# Substitutions in a minibinder against ribosome recycling factor

The target was ribosome recycling factor from the endosymbiont GvMRE of Glomus versiforme.

Target sequence: MTEWAEKIEKLMEEDLNRLETNLRKVRSNQISLETIEELTVEQQGKKQKIEQLATLKINPDRQLVVHVFEPKKIQVINKAILESELGYQQVKMEKDEICFSLPPMTGETRQQLIKNVGKKIEQGKIDLRASRQKVLKEIDNLMKKKELSKNEQKLAEKEIEKVNEKYLKKIQELQKKKEKELTL

Starting binder sequence: SKEKEKIRKELEKKLKKLRKQNRKNDKKLDELEAMGMPPEQLKKIQKIQEKEMEKLYKEVRKLFEKLDQ

This is the structural model for those sequences.
């Protein structure tokens, strides 16, 4: 494996990890407090996870109850949960507490989540394409400077294509796995 | 139940078809870009592809609705 194959593999592994993180944010058939606790809130340039700003529980009515440590931050926490694409809807808000409901998963809701997964997969493929083009551009620049032979260029391009196909396959497997979770 | 399992199998078939069609759509855009098609025309083709994909999404939604009955 050449230096080029190792370089593009590092870039694409980062792309894949970002996609995996984004896919975890899509609501599954099971409710997970961990997914909400990992959501970040940005205020005045500072990012914090919701678990650092609130305690979370599910009440007997299957509502998410968010008890905010600092009442001043309740609106930004509310906004982060509502914009998360997890499907929560605000039921009530008090001084230091927000309650959310998660509607039962309907056929329309599941189809919308499938479509959302597809959009995130598309963004992941775009990221892979950008990483590939970045490395191909670097090779082209070295060819123009005559610092890389034609044989070296062809070998590098073959290895880049092989790594690209490997990561496209990984993305397809992630999509299949997430869609399976939504059909259960 | 046997009826719900039949619906889940049909769902898996439709989801596989949706993924396969997305791969075909991506390959088509790559081929057109390699032949020099301008970005604004690629966007128009992408919109047509998205509209065609909506038919498959509607089929998936109907199957989910049956599963939840």
């Amino acid at each position: 494996m050449t230096e080029w194959a190792e370089k593009i593999e590092k870039l694409m592994e980062e792309d894949l990890n970002r996609l995996e993180t984004n896919l975890r944010k899509v609501r599954s058939n099971q409710i997970s407090l961990e997914t909400i606790e990992e959501l970040t809130v940005e205020q005045q340039g500072k990012k914090q996870k919701i678990e650092q700003l609130a305690t979370l529980k599910i009440n007997p009515d299957r509502q998410l109850v968010v008890h905010v440590f600092e009442p001043k931050k309740i609106q930004v926490i509310n906004k982060a949960i509502l914009e998360s694409e997890l499907g929560y809807q605000q039921v009530k808000m008090e001084k230091d507490e927000i309650c959310f409901s998660l509607p039962p998963m309907t056929g329309e809701t599941r189809q919308q989540l499938i479509k959302n997964v597809g959009k995130k997969i598309e963004q992941g493929k775009i990221d892979l394409r950008a990483s590939r083009q970045k490395v191909l551009k670097e090779i082209d620049n070295l060819m123009k400077k005559k610092e890389l032979s034609k044989n070296e260029q062809k070998l590098a391009e073959k290895e880049i294509e092989k790594v690209n196909e490997k990561y496209l396959k990984k993305i397809q497997e992630l999509q299949k796995k997430k869609e399976k979770e939504l059909t259960l | 139940s046997k009826e719900k399992e039949k619906i889940r199998k049909e769902l898996e078939k439709k989801l596989k078809k949706l993924r396969k069609q997305n791969r075909k759509n991506d390959k088509k855009l790559d081929e057109l870009e390699a032949m020099g098609m301008p970005p604004e025309q690629l966007k128009k083709i992408q919109k047509i592809q998205e509209k065609e994909m909506e038919k498959l999404y509607k089929e998936v939604r109907k199957l989910f609705e049956k599963l939840d009955q």

Nothing was measured in a laboratory: every structure and every outcome below was a computed prediction.

## The C-terminal end of the binder

Trial 1 made L63→Y in the binder's second helix, where the leucine had no steady contact with the target. Predicted binding went down relative to the starting design, which remained the incumbent, or best design so far. The variant could not be placed on the target with confidence. Contacts did not explain this, although a bulkier ring might have disturbed the packing between the binder's own helices.

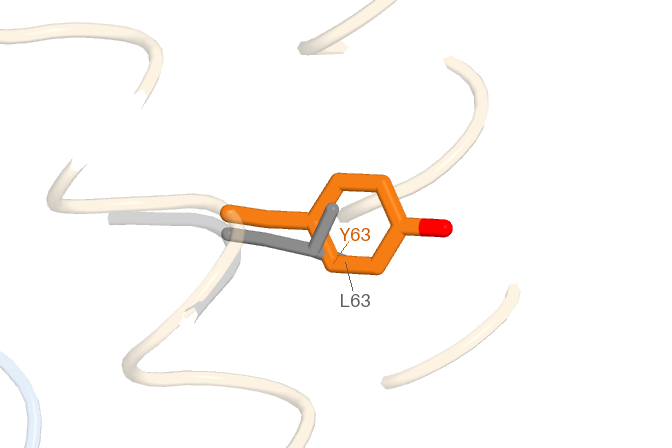
L63→Y, with no target residue near enough to draw; close-ups show the old side chain in gray, the new one in orange and target residues in blue. These views use one predicted model apiece and draw its polar contacts as dashes; the text counts only contacts that most of the models share.

Trial 2 combined E12→D/Y57→R/F64→M. E12, in helix 1, had no regular partner. In helix 2, Y57 lay against the target's Q111 and K115, and F64 against its G107, R110, Q111, I114, L182 and T183. The model said these substitutions greatly weakened the interface, and they were discarded. No reliable pose emerged. Losing both aromatic rings was a plausible cause, but the blame could not be divided among the three changes.

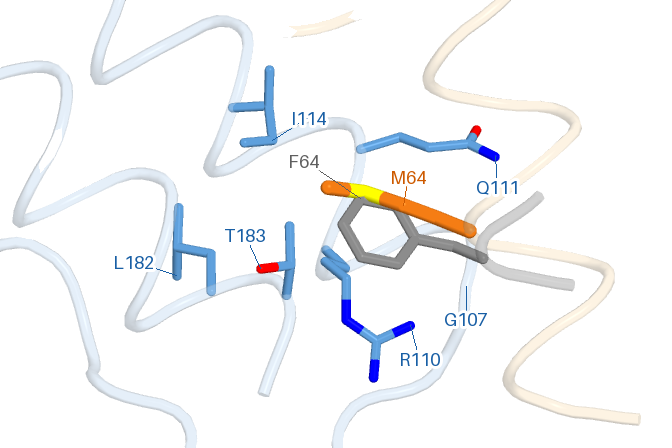
F64→M with target residues G107, R110, Q111, I114, L182 and T183.

Trial 3 introduced R23→H/R61→Y/L67→E. R23, in helix 1, only grazed the target's K125 and Q172. In helix 2, R61 rested on the target's E108 and Q111, while L67 brushed its R110 and T183. Predicted recognition was poorer than in the incumbent, which stayed. The variant's placement was uncertain, so neither new contacts nor a responsible substitution could be identified.

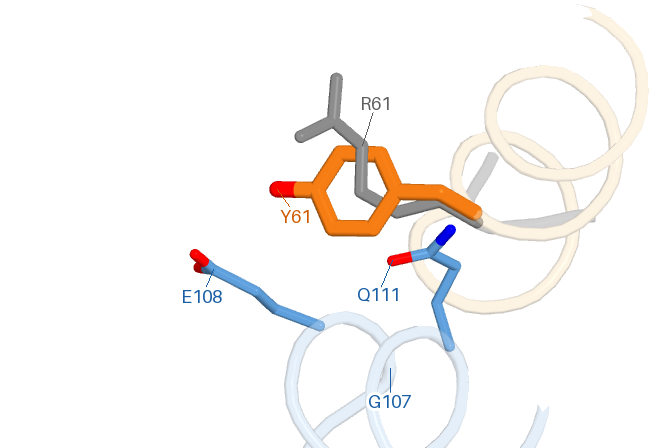
R61→Y with target residues G107, E108 and Q111.

## The contact face of helix 1

Trial 4 made N22→M midway along helix 1, where the asparagine had no lasting target contact. The binder was predicted to hold on more tightly, and this variant became the incumbent. M22 packed against the target's G118, I121, E122 and Q175. Nearby, the binder's R19, R23 and D26 gained packing on the target's E179, Q172 and K125, respectively. Glycine has no side chain and leaves a hollow on a helix surface, so the long, flexible, nonpolar methionine probably filled space that asparagine had left empty.

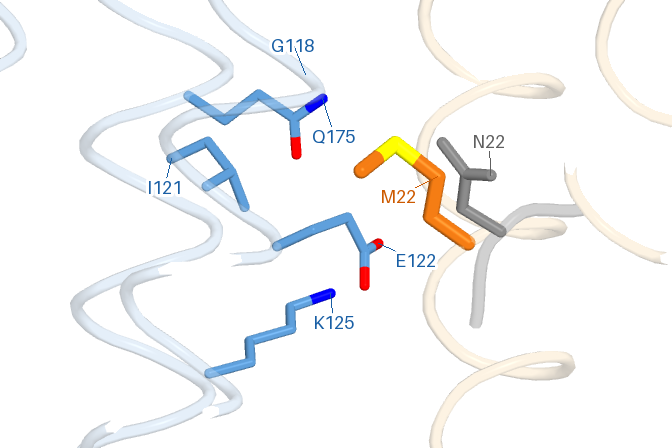
N22→M with target residues G118, I121, E122, K125 and Q175.

Trial 5 evaluated E33→S near the end of helix 1, where the glutamate formed a salt bridge with the target's R129. The result was expected to be about as tight a binder as the incumbent and was not kept. S33 had no steady partner, and the binder's M22 lost its packing on the target's I121. The bridge apparently added little, as is common for exposed ion pairs that compete with water.

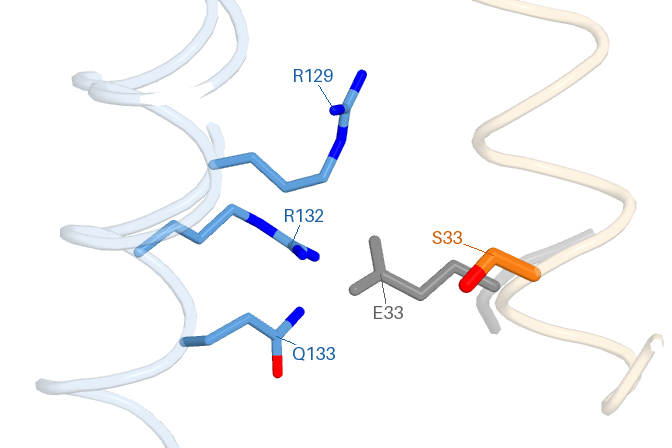
E33→S with target residues R129, R132 and Q133.

Trial 6 made L15→K, replacing a helix 1 leucine that packed on the target's I114 and E179. Predicted binding fell sharply, and L15 stayed. The model found no dependable pose. Lysine might in principle have paired with the target's E179, but the cost of putting a charge into the nonpolar contact with its I114 probably outweighed any such attraction.

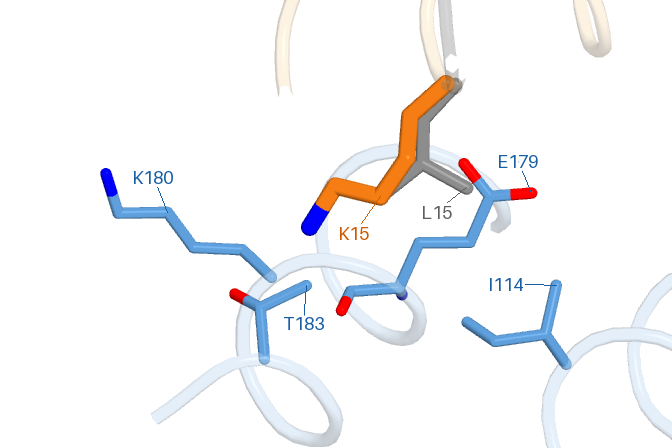
L15→K, laid onto the earlier design's pose, with target residues I114, E179, K180 and T183.

Trial 7 combined R19→V/F64→Q/D68→M. R19 lay along the target's Q175, K176 and E179 and formed a salt bridge with the last of these. In helix 2, F64 covered the target's G107, R110, Q111, I114 and T183, while D68 hydrogen-bonded to the backbone of its G107 and paired with its R110. The model indicated a much weaker interface, and the set was dropped. The variant had no trustworthy pose. It had given up an aromatic ring and charge pairing on both helices, and any of those losses could have contributed.

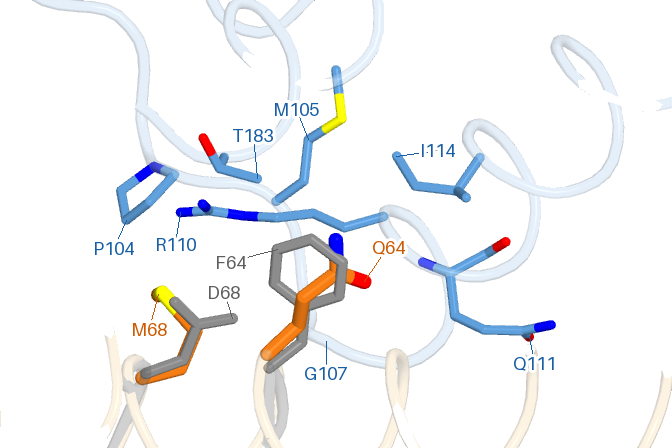
F64→Q/D68→M, laid onto the earlier design's pose, with target residues P104, M105, G107, R110, Q111, I114 and T183.

Trial 8 made L18→F at a helix 1 position that lightly touched the target's Q175 and E179. Predicted recognition was poorer than the incumbent's, so the leucine remained. F18 skimmed the same residues and the target's I114 without packing firmly on any. The contacts gave no clear reason for the decline, but the added bulk seemed to have found no pocket to fill.

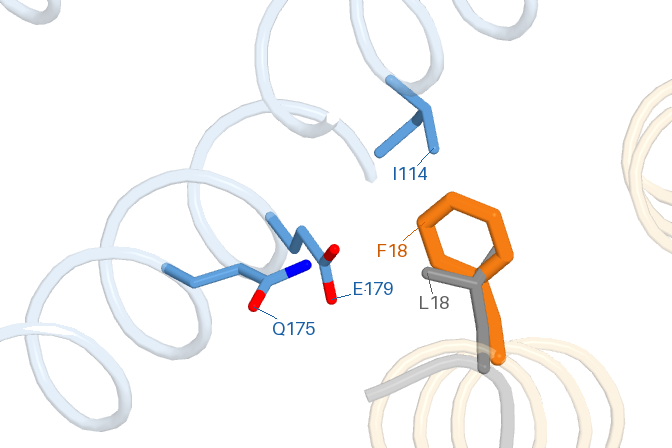
L18→F with target residues I114, Q175 and E179.

Trial 9 made R19→L alone, removing the arginine that packed on the target's Q175, K176 and E179 and paired with the E179 carboxylate. The binder was predicted to hold on far more loosely, and R19 was retained. No convincing placement was found. Leucine, like the valine in trial 7, is shorter than arginine and uncharged, which suggested that this site needed reach, positive charge or both.

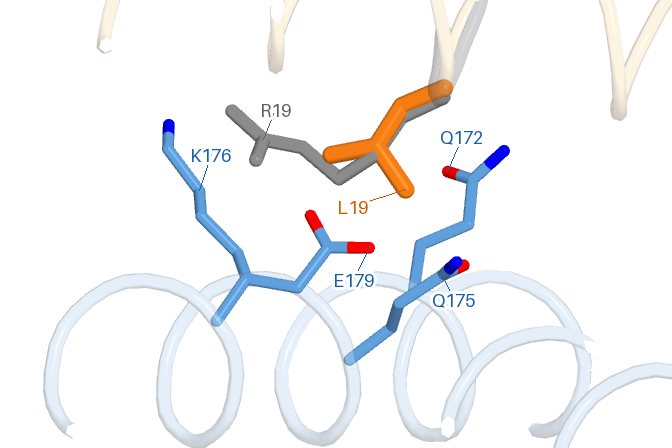
R19→L with target residues Q172, Q175, K176 and E179.

## Around the target's E122 and the ends of the interface

Trial 10 evaluated Q46→H in helix 2, where the incumbent's glutamine just reached the target's I126. The variant was predicted to be a tighter binder and became the new incumbent. H46 made only light contact with the target's E122. The binder's D26 no longer sat close to that like-charged residue, although its E50 now did. The binder's M22 also lost packing on the target's I121, and its E33 lost the bridge to the target's R129. Histidine can donate a hydrogen bond to a carboxylate, but these mixed changes did not clearly explain the gain.

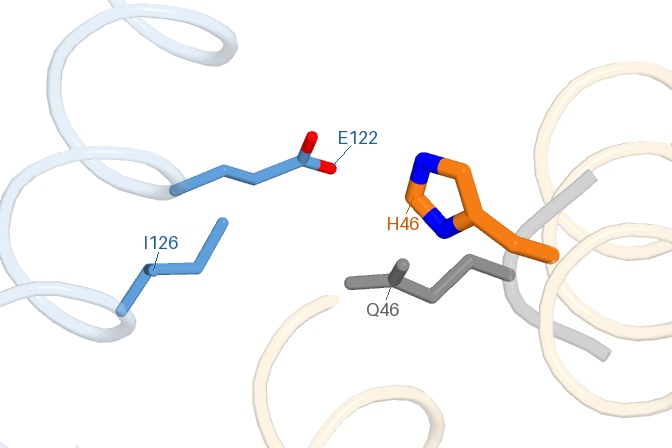
Q46→H with target residues E122 and I126.

Trial 11 made R8→Q early in helix 1, where the arginine had only a glancing contact with the target's T183. Predicted binding went down, and the substitution was not adopted. Q8 touched the same threonine just as lightly, while the binder's D68 gained a hydrogen bond to the backbone of the target's G107. Nothing in these contacts accounted for the loss.

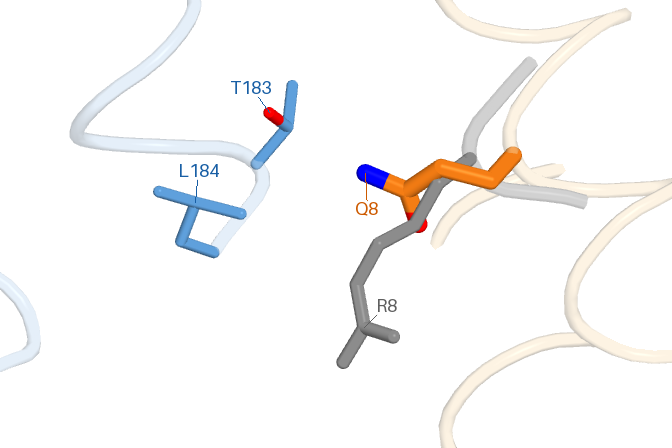
R8→Q with target residues T183 and L184.

Trial 12 made R61→G in helix 2, removing a side chain that rested on the target's E108 and Q111. The model left the interface about as strong as before, and the incumbent stood. G61 scarcely reached the target's Q111, and the binder's Y57 lost its packing there. Elsewhere, the binder's M22 gained packing on the target's I121 and E122, its E50 drew away from that glutamate, and its D26 switched salt-bridge partners from the target's K125 to R129. Either the arginine contributed little or these shifts made up for it. Its removal alone therefore seemed an unlikely explanation for trial 3.

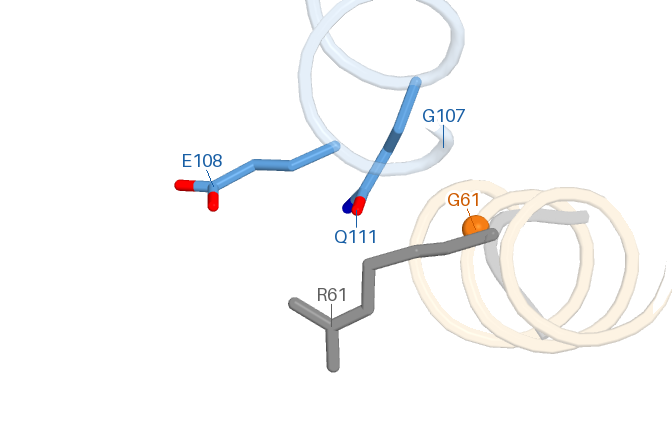
R61→G with target residues G107, E108 and Q111.

Trial 13 made D26→N, one turn beyond M22 in helix 1, where the aspartate formed a salt bridge with the target's K125. Predicted recognition improved, and the variant took over as incumbent. N26 packed on the target's K125 and hydrogen-bonded to its R129. The binder's M22 gained packing on the target's I121 and E122, its D30 paired with the target's R132, and its E50 moved away from the target's E122. The binder's Y57 and F64 lost packing on the target's Q111 and L182, respectively. A neutral amide costs less to strip of water than a carboxylate and can still hydrogen-bond, which may have favored it even beside basic residues.

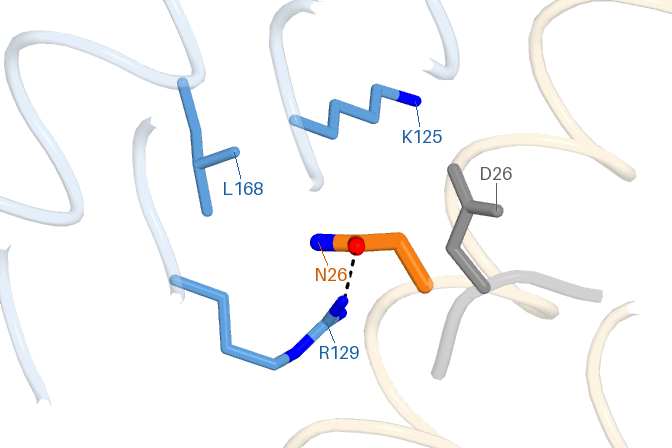
D26→N with target residues K125, R129 and L168.

## Outlying positions and the surface near the target's T183

Trial 14 combined E52→G/K58→D/E65→K, all at helix 2 positions without steady target contacts. The binder was predicted to hold on more tightly, and all three substitutions passed into the new incumbent. None of the new residues engaged the target consistently either, so contacts did not explain the improvement. A change in charge distribution or helix flexibility was possible, but no single substitution could be credited.

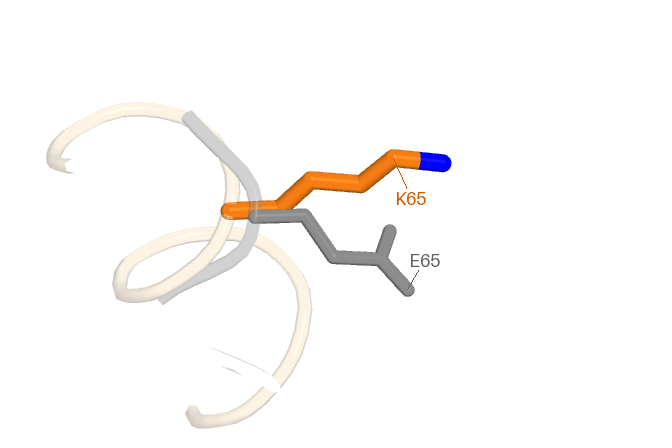
E65→K, with no target residue near enough to draw.

Trial 15 evaluated K6→R near the start of helix 1, where the lysine had no regular target partner. The result was expected to bind about as tightly as the incumbent and was set aside. R6 likewise stayed out of the interface, where exchanging one positive side chain for another presumably changed little.

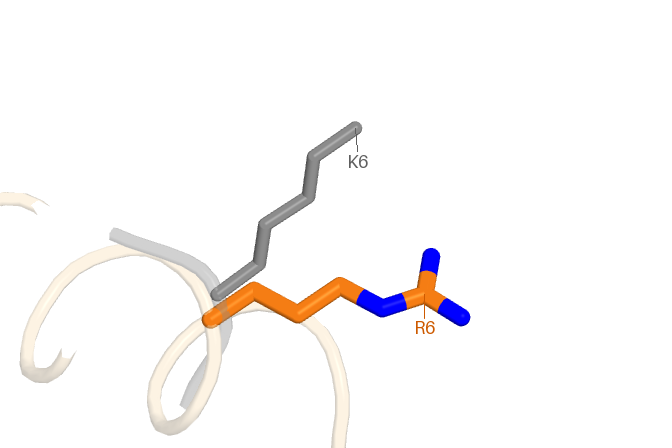
K6→R, with no target residue near enough to draw.

Trial 16 made A34→K at the far end of helix 1, where the alanine made no persistent contact with the target. Predicted binding was essentially flat, and A34 stayed. K34 did form a salt bridge with the target's E161. As in trial 5, an ion pair at this edge seemed worth little, perhaps because desolvating and restraining the lysine offset the attraction.

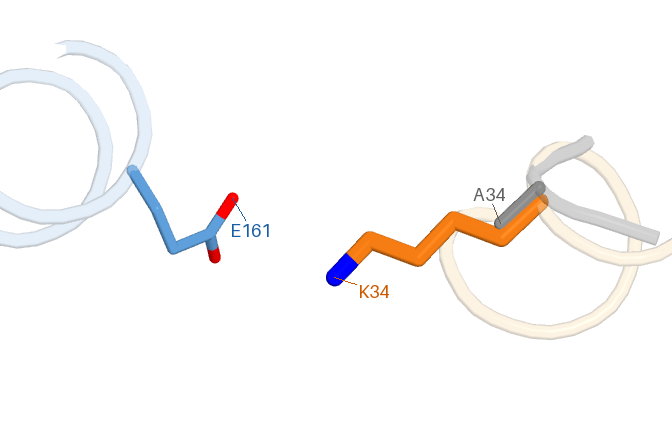
A34→K with target residue E161.

Trial 17 made F64→Y, adding a hydroxyl to the ring that packed on the target's G107, R110, Q111, I114 and T183. The model said this weakened the interface, so the phenylalanine was kept. Y64 hydrogen-bonded to the target's T183 and retained most of the packing, but lost its Q111 contact. The binder's D68 gained a salt bridge with the target's R110, while its L11 came off the target's T183. Accommodating the hydroxyl probably cost more in close packing than the new polar contacts returned.

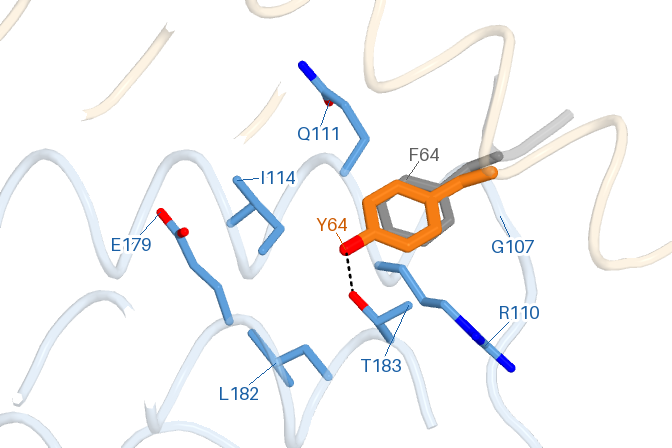
F64→Y with target residues G107, R110, Q111, I114, E179, L182 and T183.

Trial 18 made R8→Q again, now in an incumbent whose R8 had no steady target contact. Predicted recognition was about equal to the incumbent's, and the substitution was not carried forward. Q8 hydrogen-bonded to the backbone of the target's T183 without evident benefit. The contrast with trial 11 suggested that the effect at this marginal position depended on the rest of the sequence.

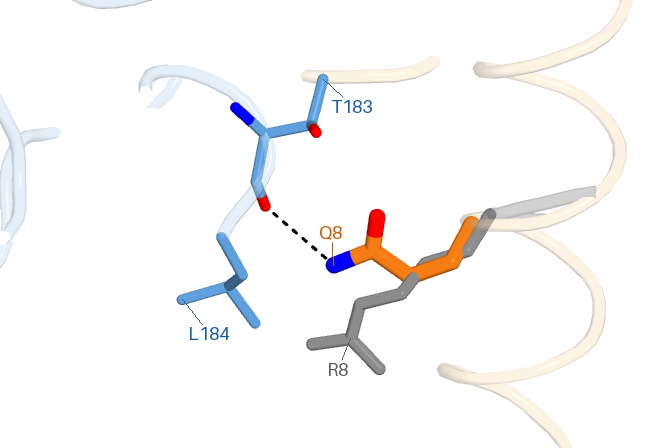
R8→Q with target residues T183 and L184.

## The resulting interface

The best design came from trial 14 and carried N22→M/D26→N/Q46→H/E52→G/K58→D/E65→K. It was predicted to bind far better than the starting design, and its interface was modelled with confidence.

Final binder sequence: SKEKEKIRKELEKKLKKLRKQMRKNNKKLDELEAMGMPPEQLKKIHKIQEKGMEKLYDEVRKLFKKLDQ

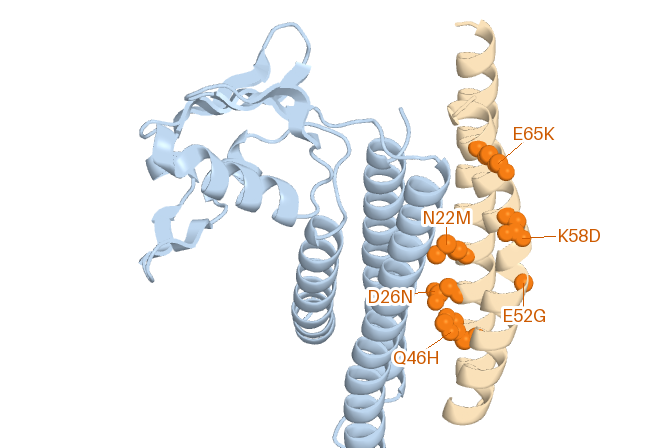
The whole final complex, with the target in pale blue, the binder in pale orange and the side chains that differ from the start as orange spheres.

The predictions favored a binder with nonpolar side chains fitted closely to the target's helices. On the binder, that meant leucine at 15 against the target's I114, methionine at 22 over its G118 and I121, and phenylalanine at 64 among its G107, R110, Q111, I114 and T183. The binder's L11 and Y57 extended this packing to the target's T183 and K115, although neither was tested alone.

Among the binder's polar positions, the predictions favored a long, positive arginine at 19 facing the target's E179, and a neutral asparagine at 26 beside its K125 and R129. They also preferred histidine at 46, which hydrogen-bonded to the target's E122 in the final model. The binder's D30 and E33 faced the target's R129 and R132, and its E54 paired with the target's K115, but the evidence for these acids was thinner: E33 had been dispensable in an earlier design, and the other two were never varied.

The changes to avoid, according to the predictions, were lysine at binder position 15, a shorter nonpolar residue at 19, a hydroxyl on the ring at 64, and aromatic replacements for the leucines at 18 and 63. An extra salt bridge or hydrogen bond at the edge of the interface brought no predicted gain by itself, whereas filling the vacant surface beside the target's G118 did.